# Designing a nanobody against a BrnT family toxin

A leucine sat at the very end of the target chain, offering a greasy side chain on a terminal loop. The target was a bacterial BrnT family toxin, and the binder was a 118-residue nanobody. Nothing here was measured: the structures were computed, and each outcome reflects a predicted interface.

Target sequence: MEFEWDEHHEPKNREKHQVSCEEAESVFGFGLFLGPVPCGVEERFSVMGVTKTERTLFVVYTLRQGKIRVISARDASKKERKAYEEKIKKASNL

Starting nanobody, numbered sequentially rather than by an antibody scheme: QVQLVEYGGGSVQAGGYLRLSCVASGSDFSLYTMGWYRQAPGKERELVASINILGETRYADSVKGRFTISRDNAKNTVYLQMNSLKPEDTAVYYCAARSIRDPTYDYWGQGTQVTVSS

Co-folded model of the target and the binder:
Amino acid sequence: MEFEWDEHHEPKNREKHQVSCEEAESVFGFGLFLGPVPCGVEERFSVMGVTKTERTLFVVYTLRQGKIRVISARDASKKERKAYEEKIKKASNL
Amino acid sequence: QVQLVEYGGGSVQAGGYLRLSCVASGSDFSLYTMGWYRQAPGKERELVASINILGETRYADSVKGRFTISRDNAKNTVYLQMNSLKPEDTAVYYCAARSIRDPTYDYWGQGTQVTVSS
Repeated sequence: MEFEWDEHHEPKNREKHQVSCEEAESVFGFGLFLGPVPCGVEERFSVMGVTKTERTLFVVYTLRQGKIRVISARDASKKERKAYEEKIKKASNL
Repeated sequence: QVQLVEYGGGSVQAGGYLRLSCVASGSDFSLYTMGWYRQAPGKERELVASINILGETRYADSVKGRFTISRDNAKNTVYLQMNSLKPEDTAVYYCAARSIRDPTYDYWGQGTQVTVSS
């Protein structure tokens, strides 16, 4: 699996949200993929997952040429984390 | 969209081994979480093993240490190596796929029979 990071999004996620590229990439394994987000012309997607340091992240990405380009990665809000935990109890294991 | 075809099923005696493969056709195989499910007569279908887009794996407790899932993205193929087979492993085995693009759909193969006789 290949990830693509550009000069605008990687520093922003690290500086503003304290999320490294490695942390953001890690939720793409067994995270809860939430599907397309409403974003007008560019097709964007979201995923939530828990890192090895027990952070729950909310990550927005796009797909380009078979690669994942991460747009934003941040800690989930309290409301989002609660919703994630409820969905994980009911989620498919695939 | 993806289409899945399973290969490698058959009959073996207890203690034997089989290797299943699932060949995917379609685009973006590397963006799919892949898995093997099985269903024995009169039972619900159960997840046996999965491998995600990062190559991380999960296994049902009943097969840990005996089965190994792997993938080859260059060949659009996922494998299930089944060792130390037991009669209770007898089932139809299904390959399944889920895209990170649209996680509301699972794609399924038609299944392959595995029969383990004592």

In the starting model, that leucine, target L94, lay against binder T33, Y37 and R98. CDR2 covered target F28, G29 and F30 with N52, I53 and L54, while CDR3 reached target F33, Y61 and I68 through I100. In CDR1, L31 rested on target M1 and L63. Every mutation below was in the binder, and each variant was built on and compared with the current lead, initially this starting design.

1. S50Y + N52I + R101Y was computed to be strongly unfavorable. No reliable binding pose emerged. In CDR2, S50 had grazed target F30 and L94, and N52 had hydrogen-bonded to the target G29 backbone, which an isoleucine side chain cannot do. R101 in CDR3 had rested on target F45 and L63. Any of these changes could have been responsible.

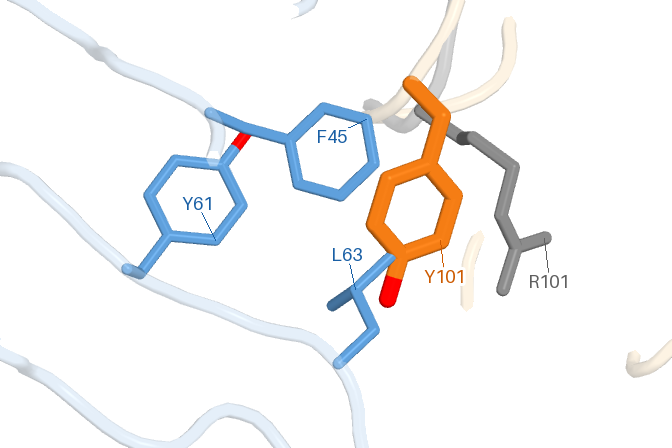
R101Y laid onto the earlier pose near target F45, Y61 and L63, with the old side chain gray, the new one orange and the target blue. These views use one predicted model apiece and draw its polar contacts as dashes; only those that persist from model to model count as bonds in the text.

2. With I53V + L54R + R101G, predicted binding was sharply reduced, and the model found no convincing complex. I53 and L54 had covered a largely hydrophobic patch including target M1, F3 and F28. A shorter valine and a charged arginine plausibly suited it poorly, while glycine removed the side chain that had lain on target F45 and L63.

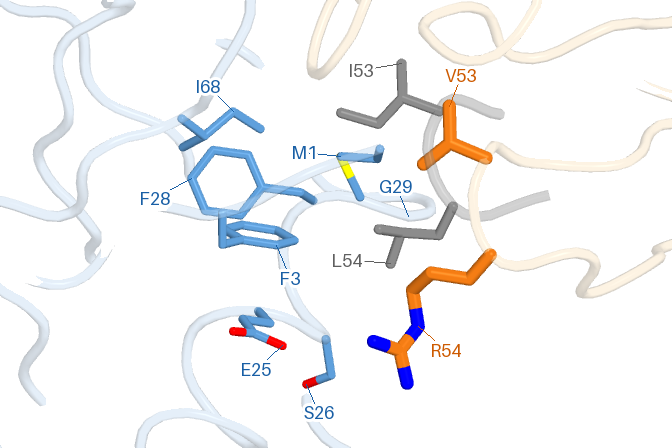
L54R and I53V with target M1, F3, F28 and G29.

3. T33N was predicted to be helpful and became the current lead. This CDR1 threonine had packed against target L94, whereas asparagine only brushed G29, F33 and L94. Binder I100 also lost its packing on target Y61. The contacts did not explain the gain.

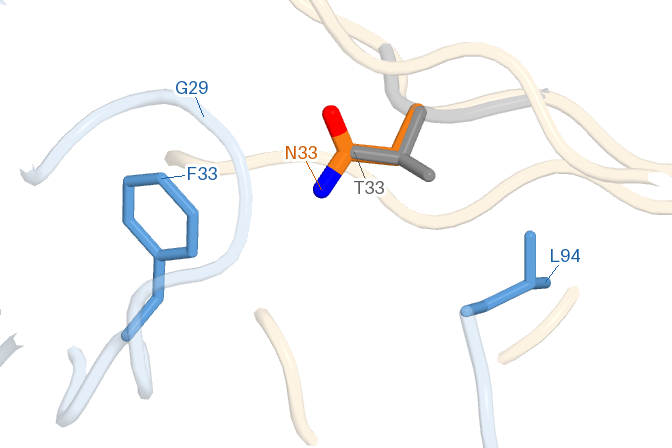
T33N with target G29, F33 and L94.

4. Predicted binding was reduced by G35S + N52G + P103N. N103 in CDR3 traded proline's packing on target F33 and G35 for hydrogen bonds to the F33 and L34 backbone. However, G52 gave up the bond to target G29 and the packing around it, binder S35 made no lasting contact, and R98 left target L94. Those losses may have outweighed the new bonds.

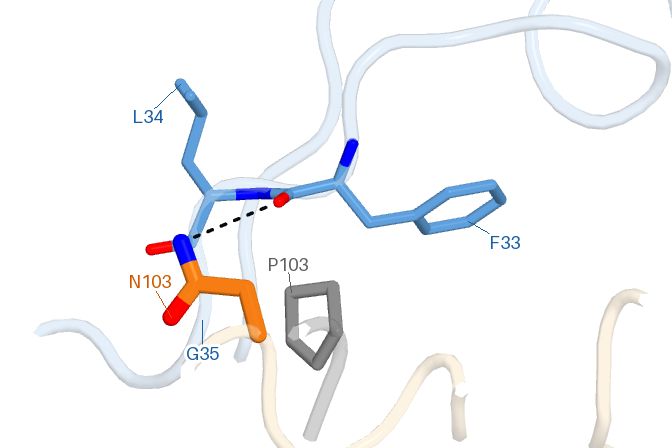
P103N with target F33, L34 and G35.

5. N33I + T57F + P103G improved predicted binding, and all three mutations were carried forward. I33 packed on target F33 and L94, while position 57 in CDR2 still only skimmed target F30. G103 formed a backbone hydrogen bond with target F33, perhaps because glycine has the amide hydrogen that proline lacks. Binder L47 and S50 closed on target L94, and R98 bonded to the target S92 backbone, although R101 lost a salt bridge to target E43. No single mutation could be credited.

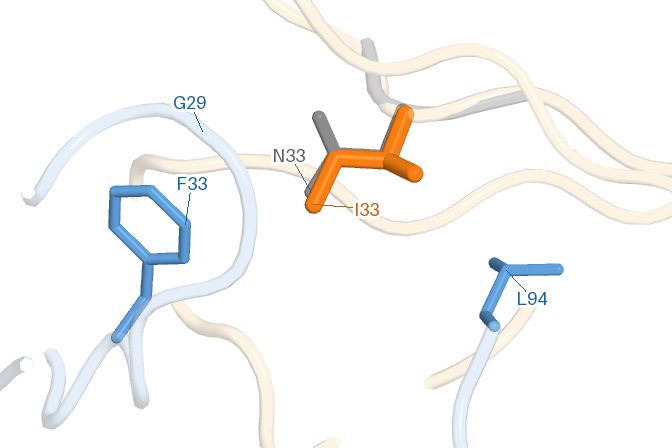
N33I with target G29, F33 and L94.

6. S50Y alone was predicted to be very harmful. Serine had packed on target L94, and tyrosine reached both L94 and F30. But binder L47 lost L94, N52 lost F30, and R98 lost its bond to target S92. Despite a new bond from binder Y37 to target N93, the ring seemed too bulky for this spot.

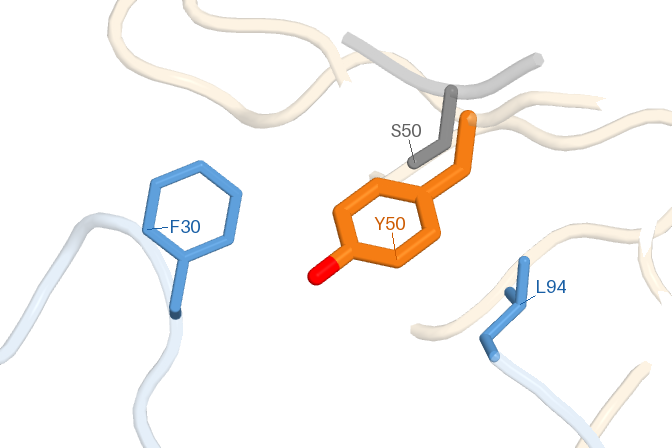
S50Y with target F30 and L94.

7. A97P was computed to be highly unfavorable. The alanine, at the base of CDR3, had hardly touched target L94, yet the variant had no dependable pose. Proline restricts the backbone and removes a hydrogen-bond donor, so it may have distorted the loop's footing.

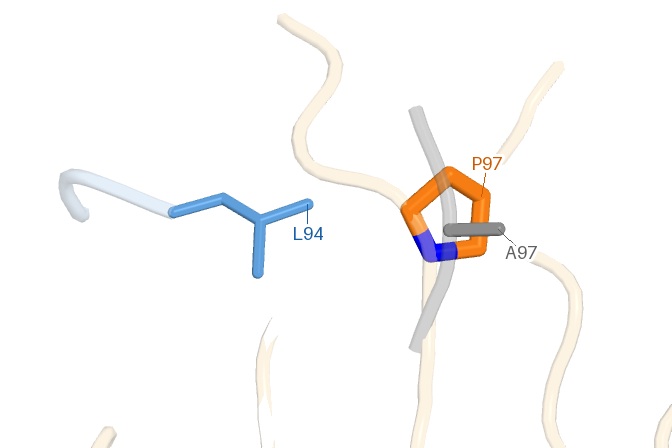
A97P laid onto the earlier pose beside target L94.

8. R98Q reduced predicted binding. Glutamine still packed on target L94 but lost arginine's hydrogen bond to the S92 backbone, possibly for lack of reach. Further along CDR3, G103 lost its backbone bond with target F33 and D102 came off target G35, suggesting that the arginine helped position the loop.

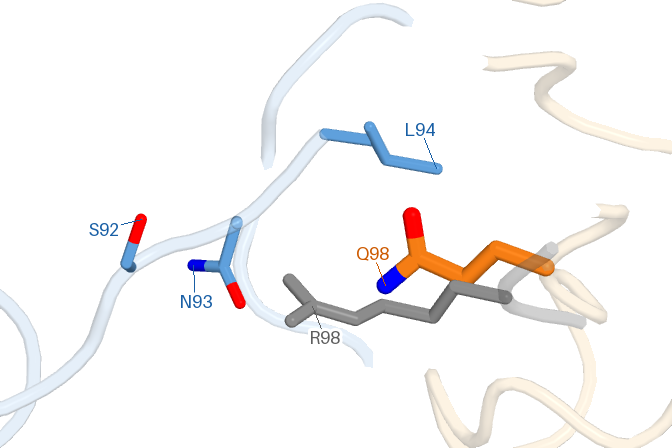
R98Q with target S92, N93 and L94.

9. R58K + I100L was predicted to be harmful. K58 in CDR2 kept arginine's packing on target F30 and added a bond to the N93 backbone. L100, like isoleucine, packed on target F33 and I68 and kept its backbone bond to Y61. These contacts offered no clear reason for the decline.

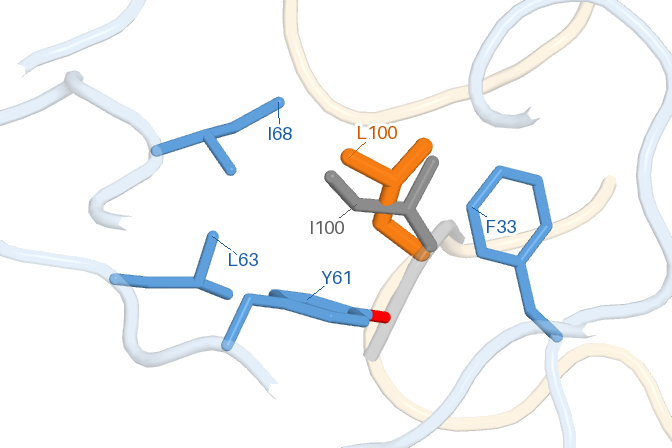
I100L with target F33, Y61, L63 and I68.

10. Predicted binding was greatly reduced for L31W + I100R + D102I, which could not be placed on the target with confidence. Putting a charge where I100 had met hydrophobic target F33 and I68 was one likely problem. Tryptophan also added bulk where L31 had met target M1 and L63, and isoleucine replaced the aspartate beside target G35.

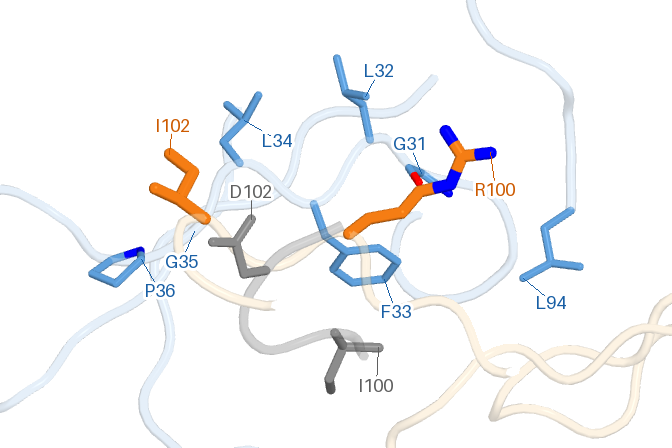
I100R and D102I laid onto the earlier pose near target F33, G35 and P36.

11. S30D + R58E + D106H was computed to be markedly unfavorable. D30 remained at the fringe of target M1, E58 still packed on target F30, and H106 lost a faint contact with target L94. Binder I33, L47 and S50 all lost their packing on L94. The charge reversal at 58 may have unsettled the nearby target tail, though it was not tested alone.

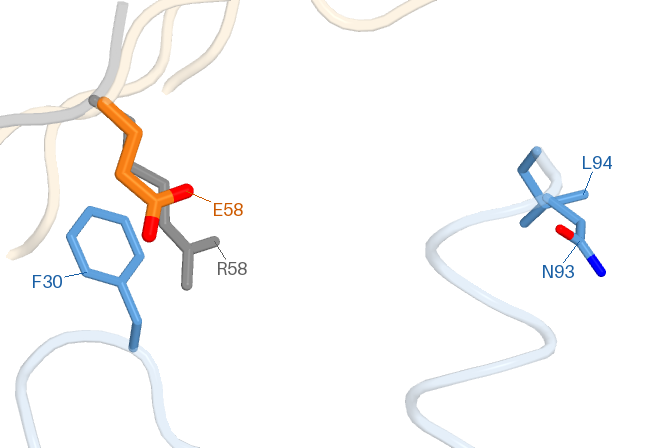
R58E with target F30, N93 and L94.

12. On its own, L54S was predicted to be severely harmful. Leucine had packed on target F3, F28 and G29, while serine merely grazed M1, and binder R98 lost its bond to target S92. Together with the earlier variant containing L54R, this suggested that the aromatic patch needed a sizeable nonpolar partner.

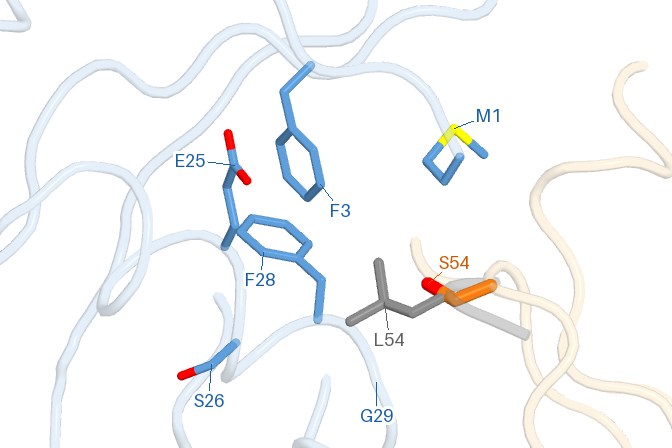
L54S with target M1, F3, F28 and G29.

13. M34F + F57H + S99Y steeply reduced predicted binding. Y99 in CDR3 gained packing on target L63, while binder L31 shifted from L63 to G66 and I68. H57 stayed peripheral, F34 had no steady contact, and binder I33 and Y37 lost target L94. The larger rings may have rearranged the loops at the tail's expense.

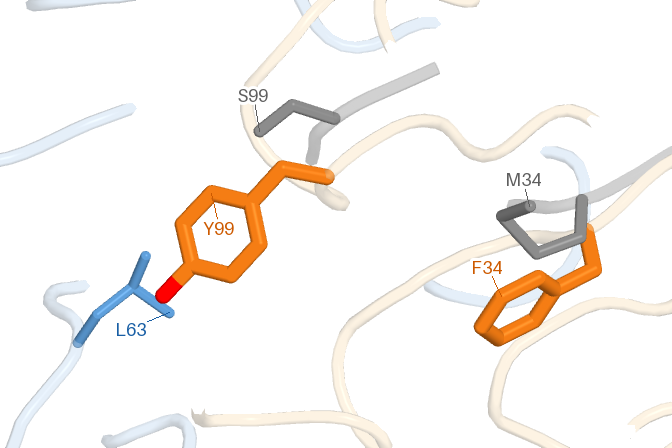
S99Y and M34F with target L63.

14. I53F + I100L was computed to be strongly unfavorable. Both residues touched more of the target: F53 added F33 and I68 to M1 and F28, and L100 added L63. Meanwhile, binder L54 lost target G29, R98 lost its bond to S92, and D102 lost G35. With both side chains on target F33 and I68, crowding was a plausible cause.

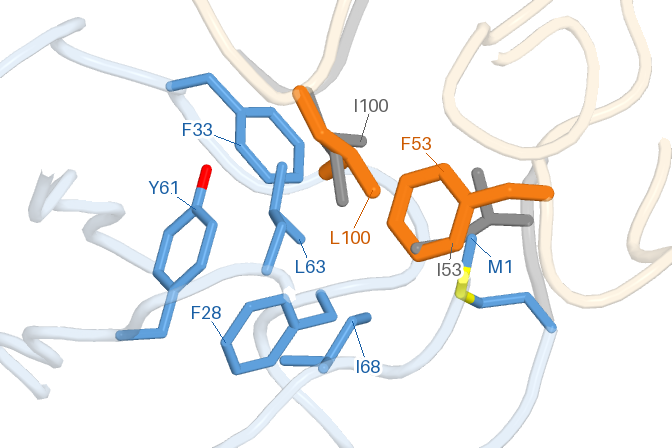
I100L and I53F with target M1, F28, F33, L63 and I68.

15. For R98Y + I100V, predicted binding was heavily reduced, and no trustworthy pose remained. The variant replaced the arginine that had bonded to target S92 and shortened the side chain resting on target F33 and I68. Weakening both CDR3 anchors at once may have been too much.

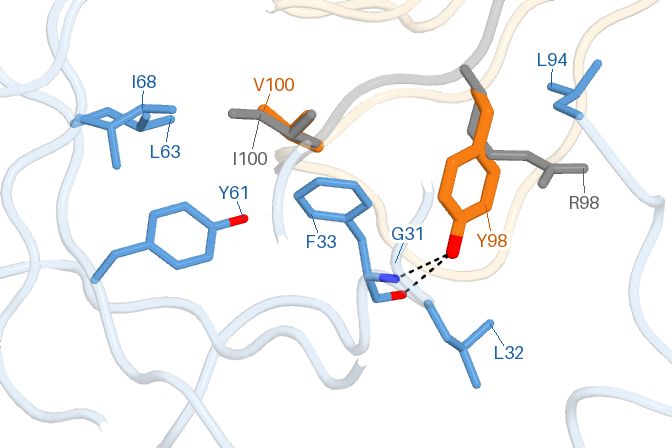
I100V and R98Y with target F33, Y61, I68 and L94.

16. L31Y + I33T was computed to be favorable and became the current lead. Y31 kept leucine's packing on target M1 and L63, extended it to G66 and K67, and hydrogen-bonded to the backbone of R64, G66 and K67. Tyrosine suits such a turn, pairing a ring with a polar tip. T33 restored the starting residue, keeping target L94 but releasing F33, and I100 gained target L63. The contacts pointed to Y31, but neither mutation was isolated.

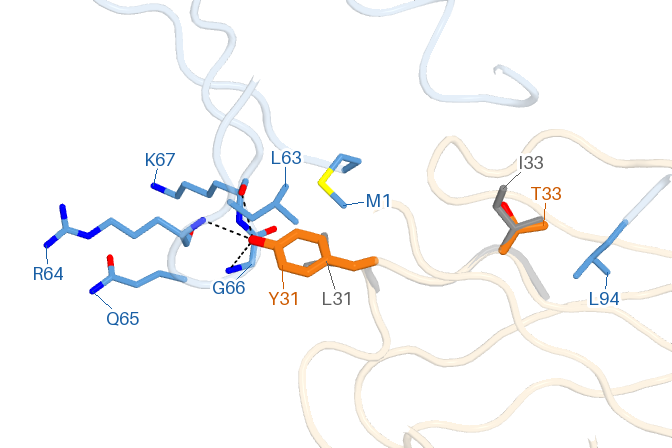
L31Y and I33T with target M1, L63, R64, G66, K67 and L94.

17. R98V was predicted to be very harmful. Valine still packed on target L94 but could not replace arginine's bonds to the backbone and side chain of S92. Binder Y31 also lost its bonds to target R64 and K67, and Y37 its bond to N93. As with glutamine, touching the leucine was apparently not enough.

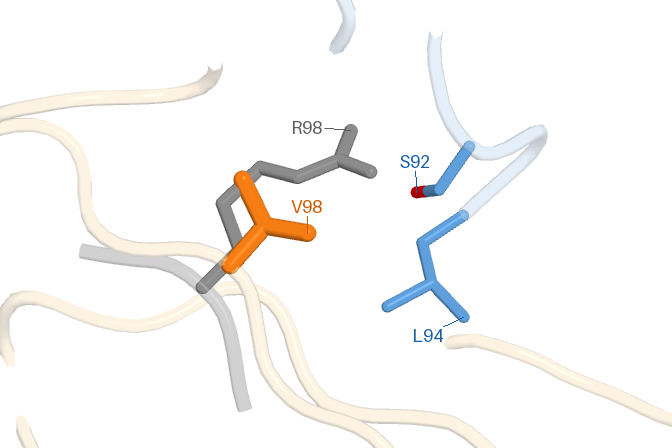
R98V with target S92 and L94.

The best design overall was variant 16, carrying L31Y + T57F + P103G relative to the start. Its predicted binding was greatly improved, and its interface was modelled with confidence.

Final nanobody: QVQLVEYGGGSVQAGGYLRLSCVASGSDFSYYTMGWYRQAPGKERELVASINILGEFRYADSVKGRFTISRDNAKNTVYLQMNSLKPEDTAVYYCAARSIRDGTYDYWGQGTQVTVSS

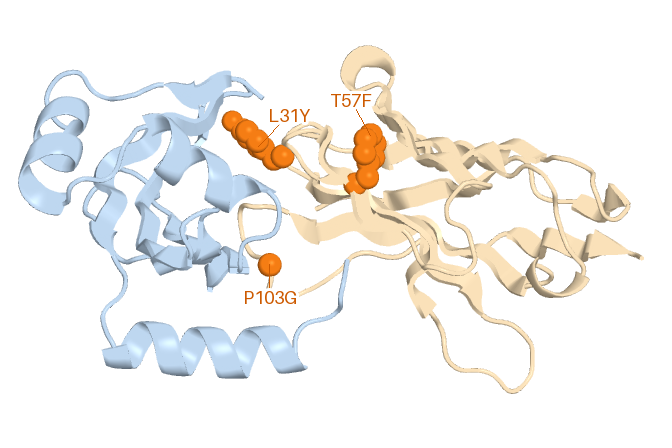
The final complex, with the target pale blue, the binder pale orange and side chains that differ from the start as orange spheres.

The predictions favored a binder that enclosed the target's tail. Binder T33, Y37, L47 and a small S50 surrounded target L94, R58 bonded to the tail's backbone, and a long, hydrogen-bonding R98 held S92. On the body of the toxin, they favored nonpolar I53 and L54 over target F28 and its neighbors, N52 bonding to G29, and I100 against F33, L63 and I68. The best model also placed tyrosine at 31 against the target turn from R64 to K67, glycine at 103 against the F33 backbone, and R101 in a salt bridge with E43.

The clearest things to avoid, according to single mutations, were a bulky ring at 50, a small polar residue at 54, proline at 97 and shorter replacements for R98. Extra contacts often came in designs predicted to bind less well, particularly when the hold on the target's tail loosened.